Fitting a minibinder to a helical site on a fungal reverse transcriptase domain

The site posed a problem of mixed chemistry: a binder had to cover exposed leucines and aromatic rings while accommodating the serines and charged side chains around them. The target was a reverse transcriptase Ty1/copia-type domain-containing protein from Austropuccinia psidii MF-1, possibly a single domain of it. All structures and all changes in binding described here came from computation, not from measurement.

Target sequence: MLGVKITHDKNFISLDQQHFIESLLKLYGMGKCKPVSTPLPPQAHMGPASEDELARFKELKISYRSAIGSINYLSTASRPDLSYAVSSLSQFLENPGINHWNNFLHVLKYLNGSQDVGLV

Starting sequence of the 69-residue binder: SSKQLLVMMFNFGIEEVKNNPKDKKKLKEVLEIAEDFAKRFLKRNPSYKKLVKKKMKKLEKEVKKYMNQ

Predicted starting complex, target first:
Amino acid sequence: MLGVKITHDKNFISLDQQHFIESLLKLYGMGKCKPVSTPLPPQAHMGPASEDELARFKELKISYRSAIGSINYLSTASRPDLSYAVSSLSQFLENPGINHWNNFLHVLKYLNGSQDVGLV
Amino acid sequence: SSKQLLVMMFNFGIEEVKNNPKDKKKLKEVLEIAEDFAKRFLKRNPSYKKLVKKKMKKLEKEVKKYMNQ
Repeated sequence: MLGVKITHDKNFISLDQQHFIESLLKLYGMGKCKPVSTPLPPQAHMGPASEDELARFKELKISYRSAIGSINYLSTASRPDLSYAVSSLSQFLENPGINHWNNFLHVLKYLNGSQDVGLV
Repeated sequence: SSKQLLVMMFNFGIEEVKNNPKDKKKLKEVLEIAEDFAKRFLKRNPSYKKLVKKKMKKLEKEVKKYMNQ
């Protein structure tokens, strides 16, 4: 299943999944980002979004449900280390704020930083 | 599956276009990202050539709809 471009990593995503993650990052303006070592920020605060946070996210005109669906797919397909992050972010499907969106972007940065080396 | 990744990527592209109809730079970026993804996807999945062409044509049509406004 894994492609020939993956050399030594035994806990890694398929090449198609790697290309998908890279494309999503570019789509959201994160094409070059520093790797992060955890799916969520340390002490990630995922409380209900404030009115300002709701409004700021609505201005982006992004489908939060579709974005969470993509990482949920990756979690079940090849990345069980995402399970907690996906579950946590899924609590806000009805009322996502910019705070939840930024945590989603952190997940993408984590995936981008870990797709060649697998889980530690 | 690989097919599901293809469908999801193009759905993201369509949504970005519909949500940013006045941002012509973004519309061009979406096309470029989708074209690159499709090229790499077809190298791995040549049997999906017809579906990829269909998805690209739909996205291009949506972009042209707003680029000409």

The binder met the target with two helices. On the first, L5, M8, M9 and F12 gathered around target F20, reaching toward target Y73 at one end and L27 at the other. On the second, V30, I33 and F37 covered a stretch from target H19 to L27. Polar contacts to target D16, E22, K61 and S66 lay around the edges. A script chose paired substitutions in the binder, and each variant was compared with the best design so far, called the working design.

The first variant combined M8->Q and R40->L, and predicted binding was greatly reduced. M8, on the first helix, had rested against target F20, S70 and Y73, while R40, on the second, had touched target H19 and formed a salt bridge with E22. The pair put a polar amide among aromatic rings and removed a charge from the rim. The variant could not be placed reliably on the target, so its new contacts were unknown.

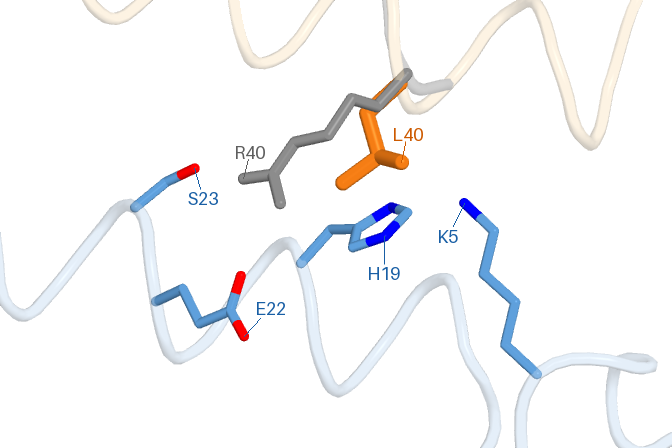
R40->L near target H19, E22 and S23, with the variant overlaid on the earlier pose, the old side chain in gray, the new one in orange and target residues in blue. These views use one predicted model apiece and draw its polar contacts as dashes; the discussion ignores those that don't recur across predictions.

With S2->R and N19->D, predicted binding was reduced. At the start of the first helix, R2 replaced a hydrogen bond to target D16 with a salt bridge. At its far end, D19 still touched target K61 but lost the hydrogen bond that asparagine had made to that backbone, and binder F12 lost target Y28. Aspartate cannot donate a hydrogen bond as an amide can, which may have contributed.

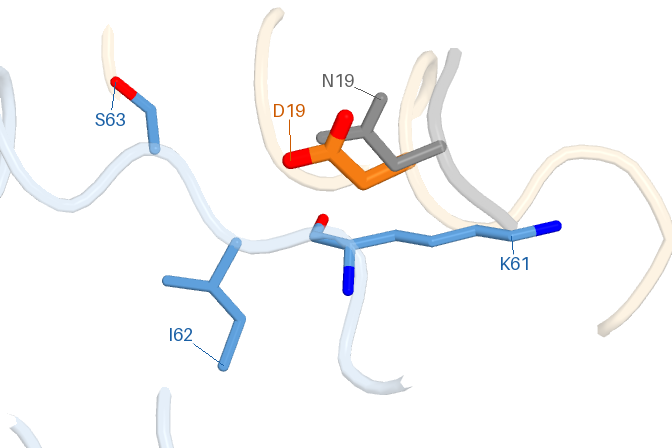
N19->D beside target K61, I62 and S63.

R40->Q and R44->Y, both on the second helix, left predicted binding essentially unchanged. Q40 kept contact with target H19 but gave up the salt bridge to E22, and Y44 lay against target L15 as arginine had. Binder F12 also slipped from target L27. The salt bridge appeared dispensable in this pairing, perhaps because exposed charges are already well satisfied by water. The starting sequence remained the working design.

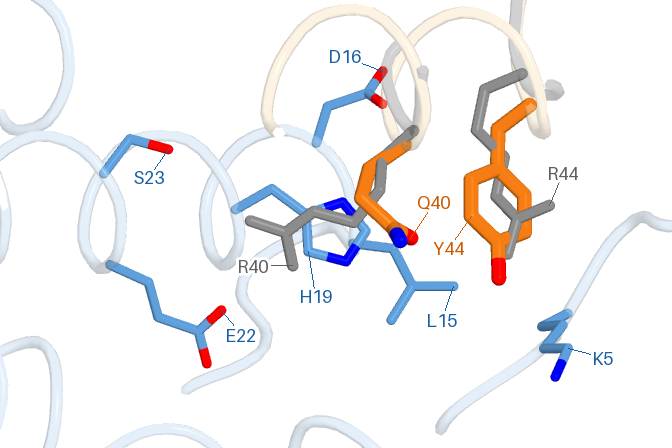
R40->Q and R44->Y near target L15, D16, H19 and E22.

Pairing E15->M with R40->Y reduced predicted binding. E15, on the first helix, had hydrogen-bonded to target S66, whereas methionine only grazed target S63. Y40 retained target H19 without the bridge to E22. Since losing that bridge had just been tolerated, the missing hydrogen bond or the bulk of tyrosine seemed a likelier cause.

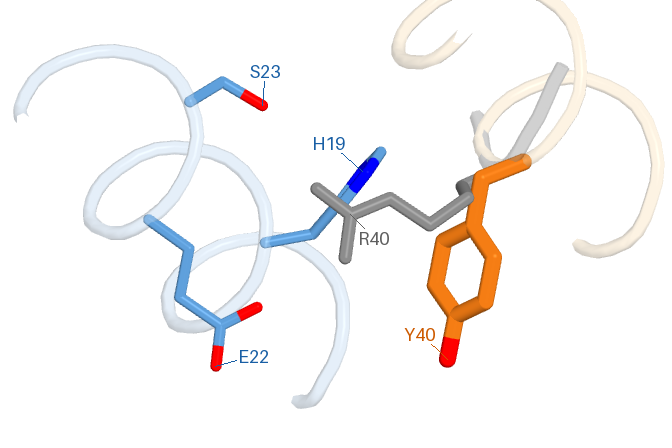
R40->Y beside target H19, E22 and S23.

L5->E with F37->M brought a large reduction in predicted binding. L5 had nestled among target D16, Q17, F20 and Y73, and F37 had covered target H19, F20 and S23. No dependable pose emerged for the variant. A carboxylate between aromatic rings and next to an aspartate was plausibly costly, although trading the ring of F37 for a flexible chain could also have mattered.

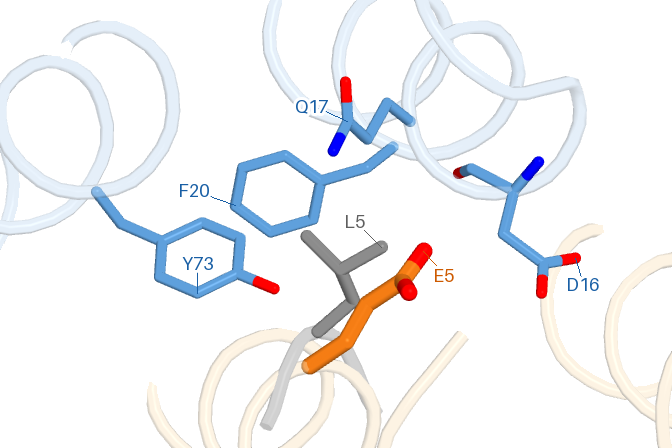
L5->E among target D16, Q17, F20 and Y73, with the variant overlaid on the earlier pose.

For N19->G together with D36->V, predicted binding was sharply reduced. N19 had hydrogen-bonded to the backbone of target K61, while D36, on the second helix, had only brushed target K26. The modelled placement was too uncertain to reveal new contacts. Glycine and valine are both relatively poor helix formers, so the binder's own structure may have suffered.

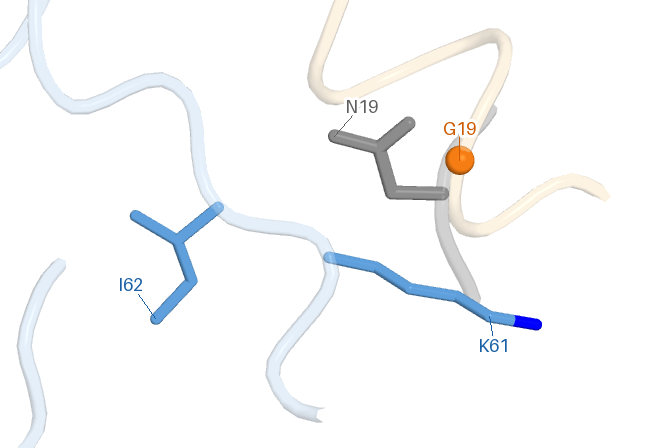
N19->G near target K61 and I62.

The combination of M8->L and N19->A reduced predicted binding. Leucine kept target F20 and Y73 but no longer reached S70, and alanine lost the hydrogen bond to target K61, barely meeting that residue. The long, unbranched methionine may have fitted its space better, but this variant alone could not separate the two losses.

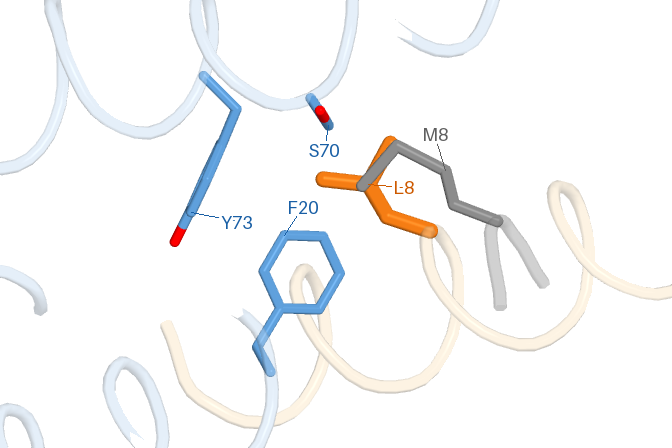
M8->L against target F20, S70 and Y73.

When F12->V accompanied N19->A, predicted binding was improved. F12, midway along the first helix, had spread across target F20, L24, L27, Y28, S66, A67 and S70, whereas valine touched only L27 and S66. A19 again made scant contact with target K61. Nearby, however, binder M8 gained target G69, binder E15 settled against target S66, and binder E16 formed a hydrogen bond to the backbone of target S63.

One reading was that the large ring had held the helix away from the target, and valine let its neighbours seat more closely. Because the previous variant also carried N19->A, alanine by itself was an unlikely explanation, though neither substitution was tested alone. Both were carried into the new working design.

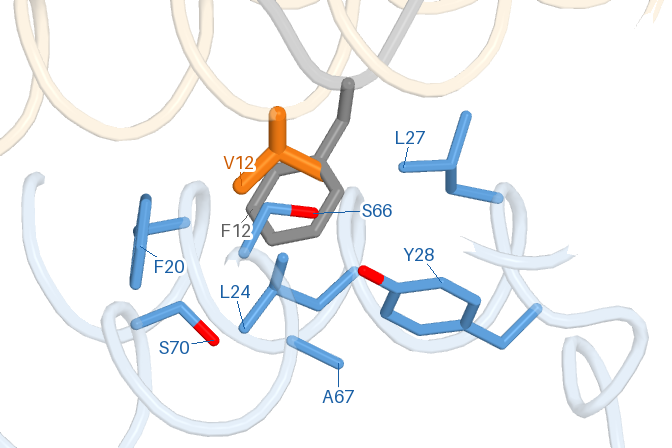
F12->V facing target F20, L24, L27, Y28, S66 and S70.

Predicted binding was about the same after D36->E and N45->H. E36 lost the faint contact with target K26. H45, in the loop after the second helix, preserved the hydrogen bond to target D16 and added some packing there. New hydrogen bonds ran from binder Q4 to target Y73 and from binder R40 to target H19, while binder V12 lost target S66. These shifts brought no net benefit, and the variant was set aside.

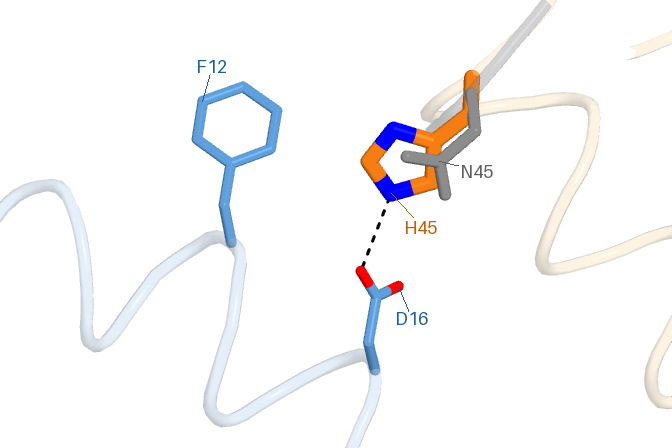
N45->H near target F12 and D16.

G13->F with K26->R improved predicted binding. Glycine on the first helix had made no lasting contact, but phenylalanine reached target L27. On the second helix, R26 kept lysine's hydrogen bond to the backbone of that same leucine and also lay against it. Binder D36 gained a salt bridge with target K26, while binder S1 and Q4 let go of target Y73 and binder V12 left target L27.

Enclosing an exposed leucine from both helices probably helped, and replacing glycine may also have steadied the first helix. The credit could not be divided, and both substitutions joined the working design.

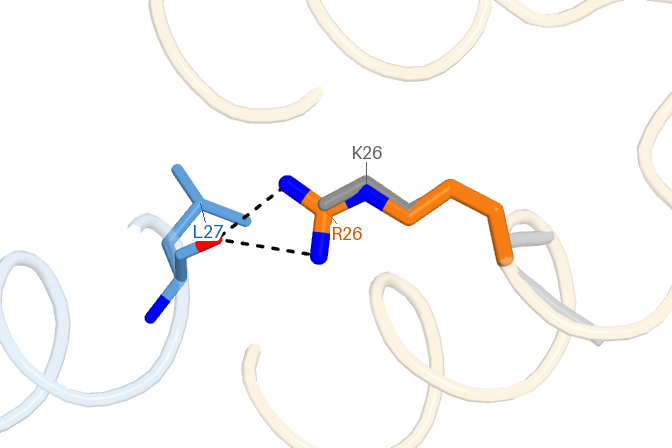
K26->R beside target L27.

E16->Q and E29->V made no appreciable difference to predicted binding. E16 had touched target L27 and bonded to the backbone of target S63. Glutamine left the leucine but bonded to the backbones of both K61 and S63, while V29, on the second helix, lost a marginal contact with target K26. Binder F13 and V30 also lost target L27, so the added hydrogen bonding may have been offset by poorer packing. Neither substitution was kept.

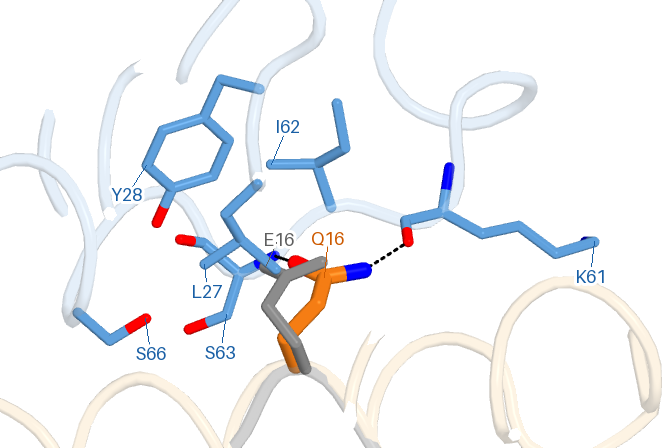
E16->Q near target L27, Y28, K61, S63 and S66.

With L5->V and R44->K, predicted binding was effectively unchanged. Valine gave up target Q17 but held D16, F20 and Y73. Lysine stayed on target L15 without the salt bridge to D16 that R44 made in the working design, and binder F37 lost target F20. A smaller hydrophobic residue thus seemed acceptable at position 5, although the working design stayed as it was.

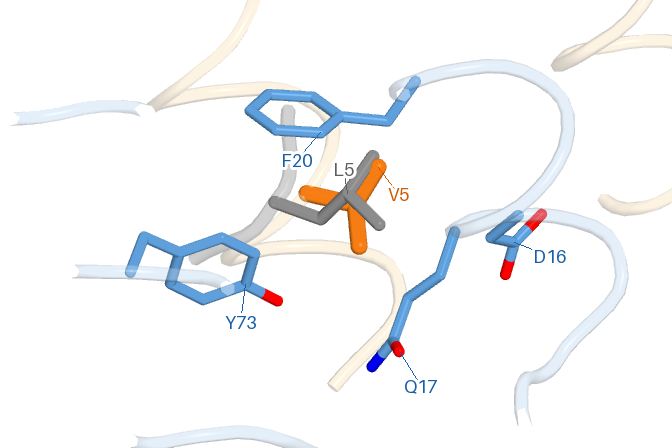
L5->V among target D16, Q17, F20 and Y73.

Introducing N20->Y and R44->W reduced predicted binding. N20, in the loop between the helices, had hydrogen-bonded to the backbone of target K61, whereas tyrosine merely leaned on K61 and I62. Tryptophan kept target L15 without bridging to D16, and binder V30 lost target L27. Tyrosine and lysine had been tolerated at position 44, which pointed toward the lost loop hydrogen bond or the size of tryptophan.

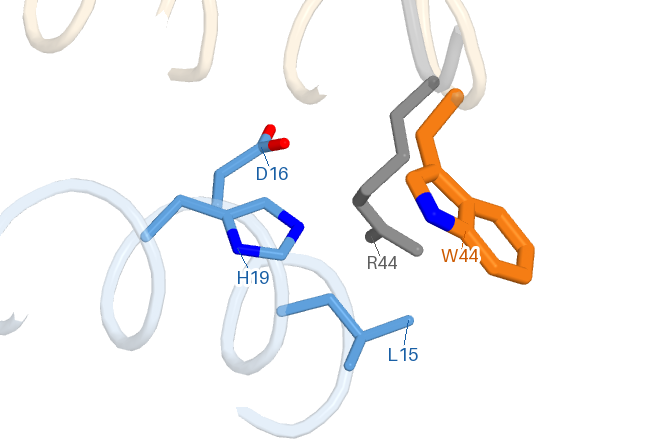
R44->W near target L15, D16 and H19.

Predicted binding was greatly reduced by M9->Y with R40->Y. M9, on the first helix, had fitted against target F20, S23 and L24. Tyrosine gained a hydrogen bond to S23 but lost L24. Y40 again kept target H19 without the bridge to E22. Binder S2, L5 and V30 lost their respective contacts with target D16, Q17 and L27, suggesting that a rigid ring in the middle had disturbed the wider fit, though Y40 may have shared the cost.

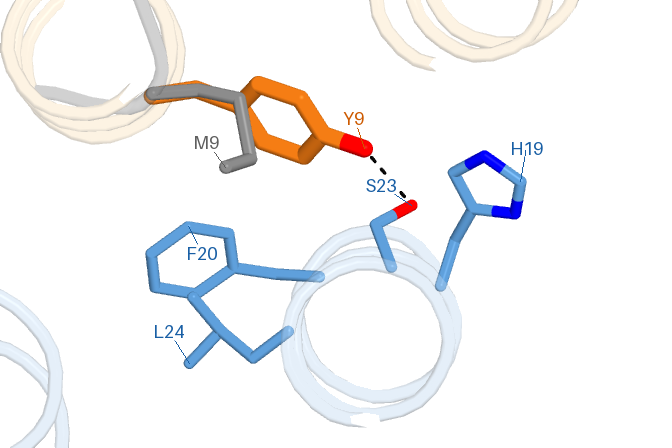
M9->Y against target H19, F20, S23 and L24.

I33->F and D36->G, both on the second helix, reduced predicted binding by a wide margin. Isoleucine had covered target S23, K26 and L27, and phenylalanine no longer met S23. Glycine gave up the salt bridge to target K26 and only skimmed H19. Binder E16 and R26 also lost packing against target L27, and E16 lost its bond to target S63. An oversized ring and a more flexible helix were both plausible causes.

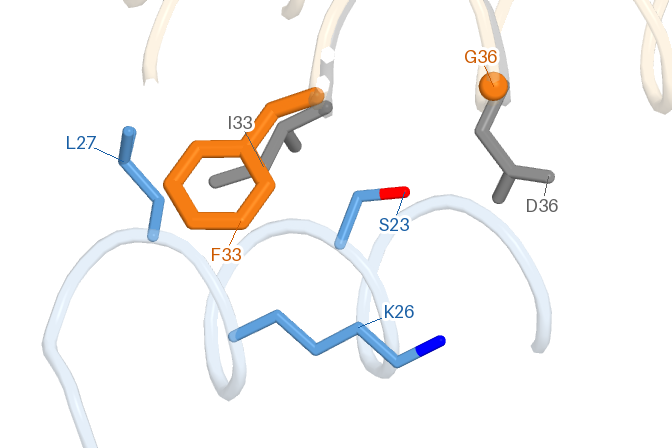
I33->F and D36->G near target S23, K26 and L27.

After A19->D and E29->D, predicted binding was strongly reduced. Where alanine had just brushed target K61 and S63, D19 hydrogen-bonded to the backbone of S63, but binder E16 lost its own bond there. D29 lost a faint contact with target K26, and binder V30 left target L27. These modest changes did not fully explain so large a drop, although aspartate's low helix propensity may have contributed at both positions.

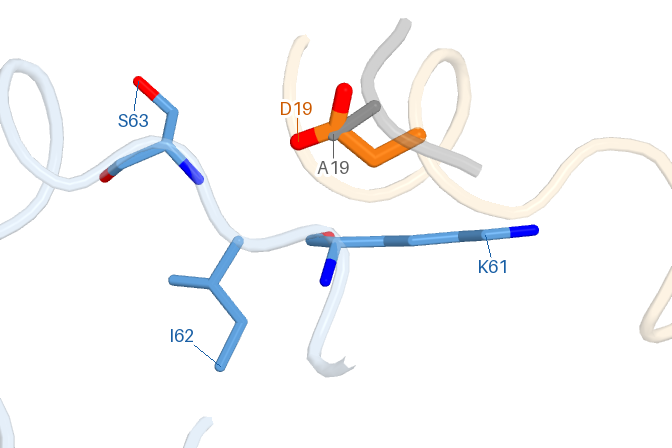
A19->D beside target K61, I62 and S63.

The pair I33->D and F37->T greatly reduced predicted binding. D33 formed a salt bridge with target K26 but abandoned the packing against S23 and L27. T37 made no stable contact where phenylalanine had covered target H19 and F20. Binder M8, E16 and V30 lost target G69, S63 and L27, respectively. An exposed ion pair apparently could not repay the loss of the second helix's hydrophobic face.

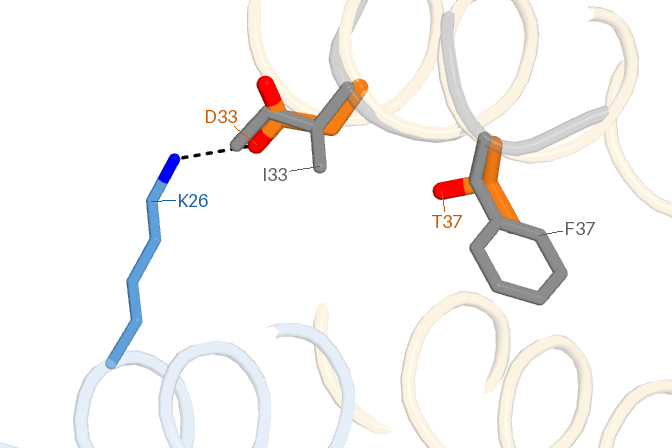
I33->D and F37->T with target K26, the earlier binder overlaid on the new pose.

The best design overall carried F12->V, G13->F, N19->A and K26->R. Its predicted binding was greatly improved over the start, and its interface was modelled with confidence.

Final binder sequence: SSKQLLVMMFNVFIEEVKANPKDKKRLKEVLEIAEDFAKRFLKRNPSYKKLVKKKMKKLEKEVKKYMNQ

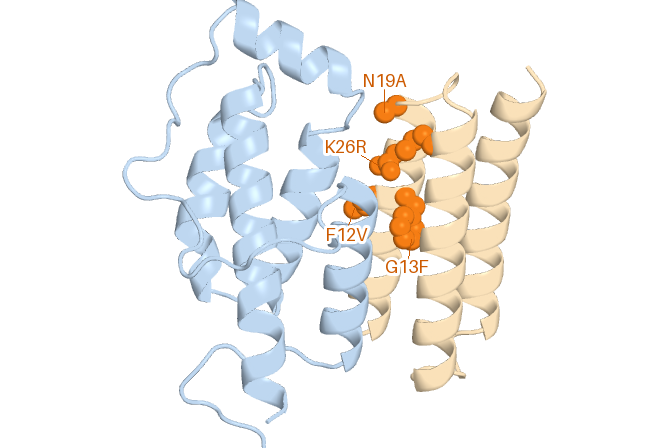
The whole final complex, with the target in pale blue, the binder in pale orange and side chains that differ from the start as orange spheres.

Although pairing left individual effects uncertain, the predictions favored a well-fitted hydrophobic centre. Around target F20, L24 and Y73, that meant leucine or valine at binder position 5 and flexible methionines at 8 and 9. Around target L27, it meant a small residue at binder position 12, phenylalanine at 13 and arginine at 26, supported by V30 and I33. Binder F37 extended the cover to target H19 and F20.

At the rim, the predictions favored alanine at binder position 19, in company with V12, and hydrogen-bonding side chains at 16 and 20 for the backbone of the target's K61 to S63 loop. Binder S2 and N45 supplied partners for target D16, and D36 for target K26, while the salt bridges from binder R40 and R44 appeared replaceable. The choices to avoid, on these predictions, were charged or polar residues in the hydrophobic centre, large rings at binder positions 9, 33 and 40, aspartate at 19, and new glycines within the helices.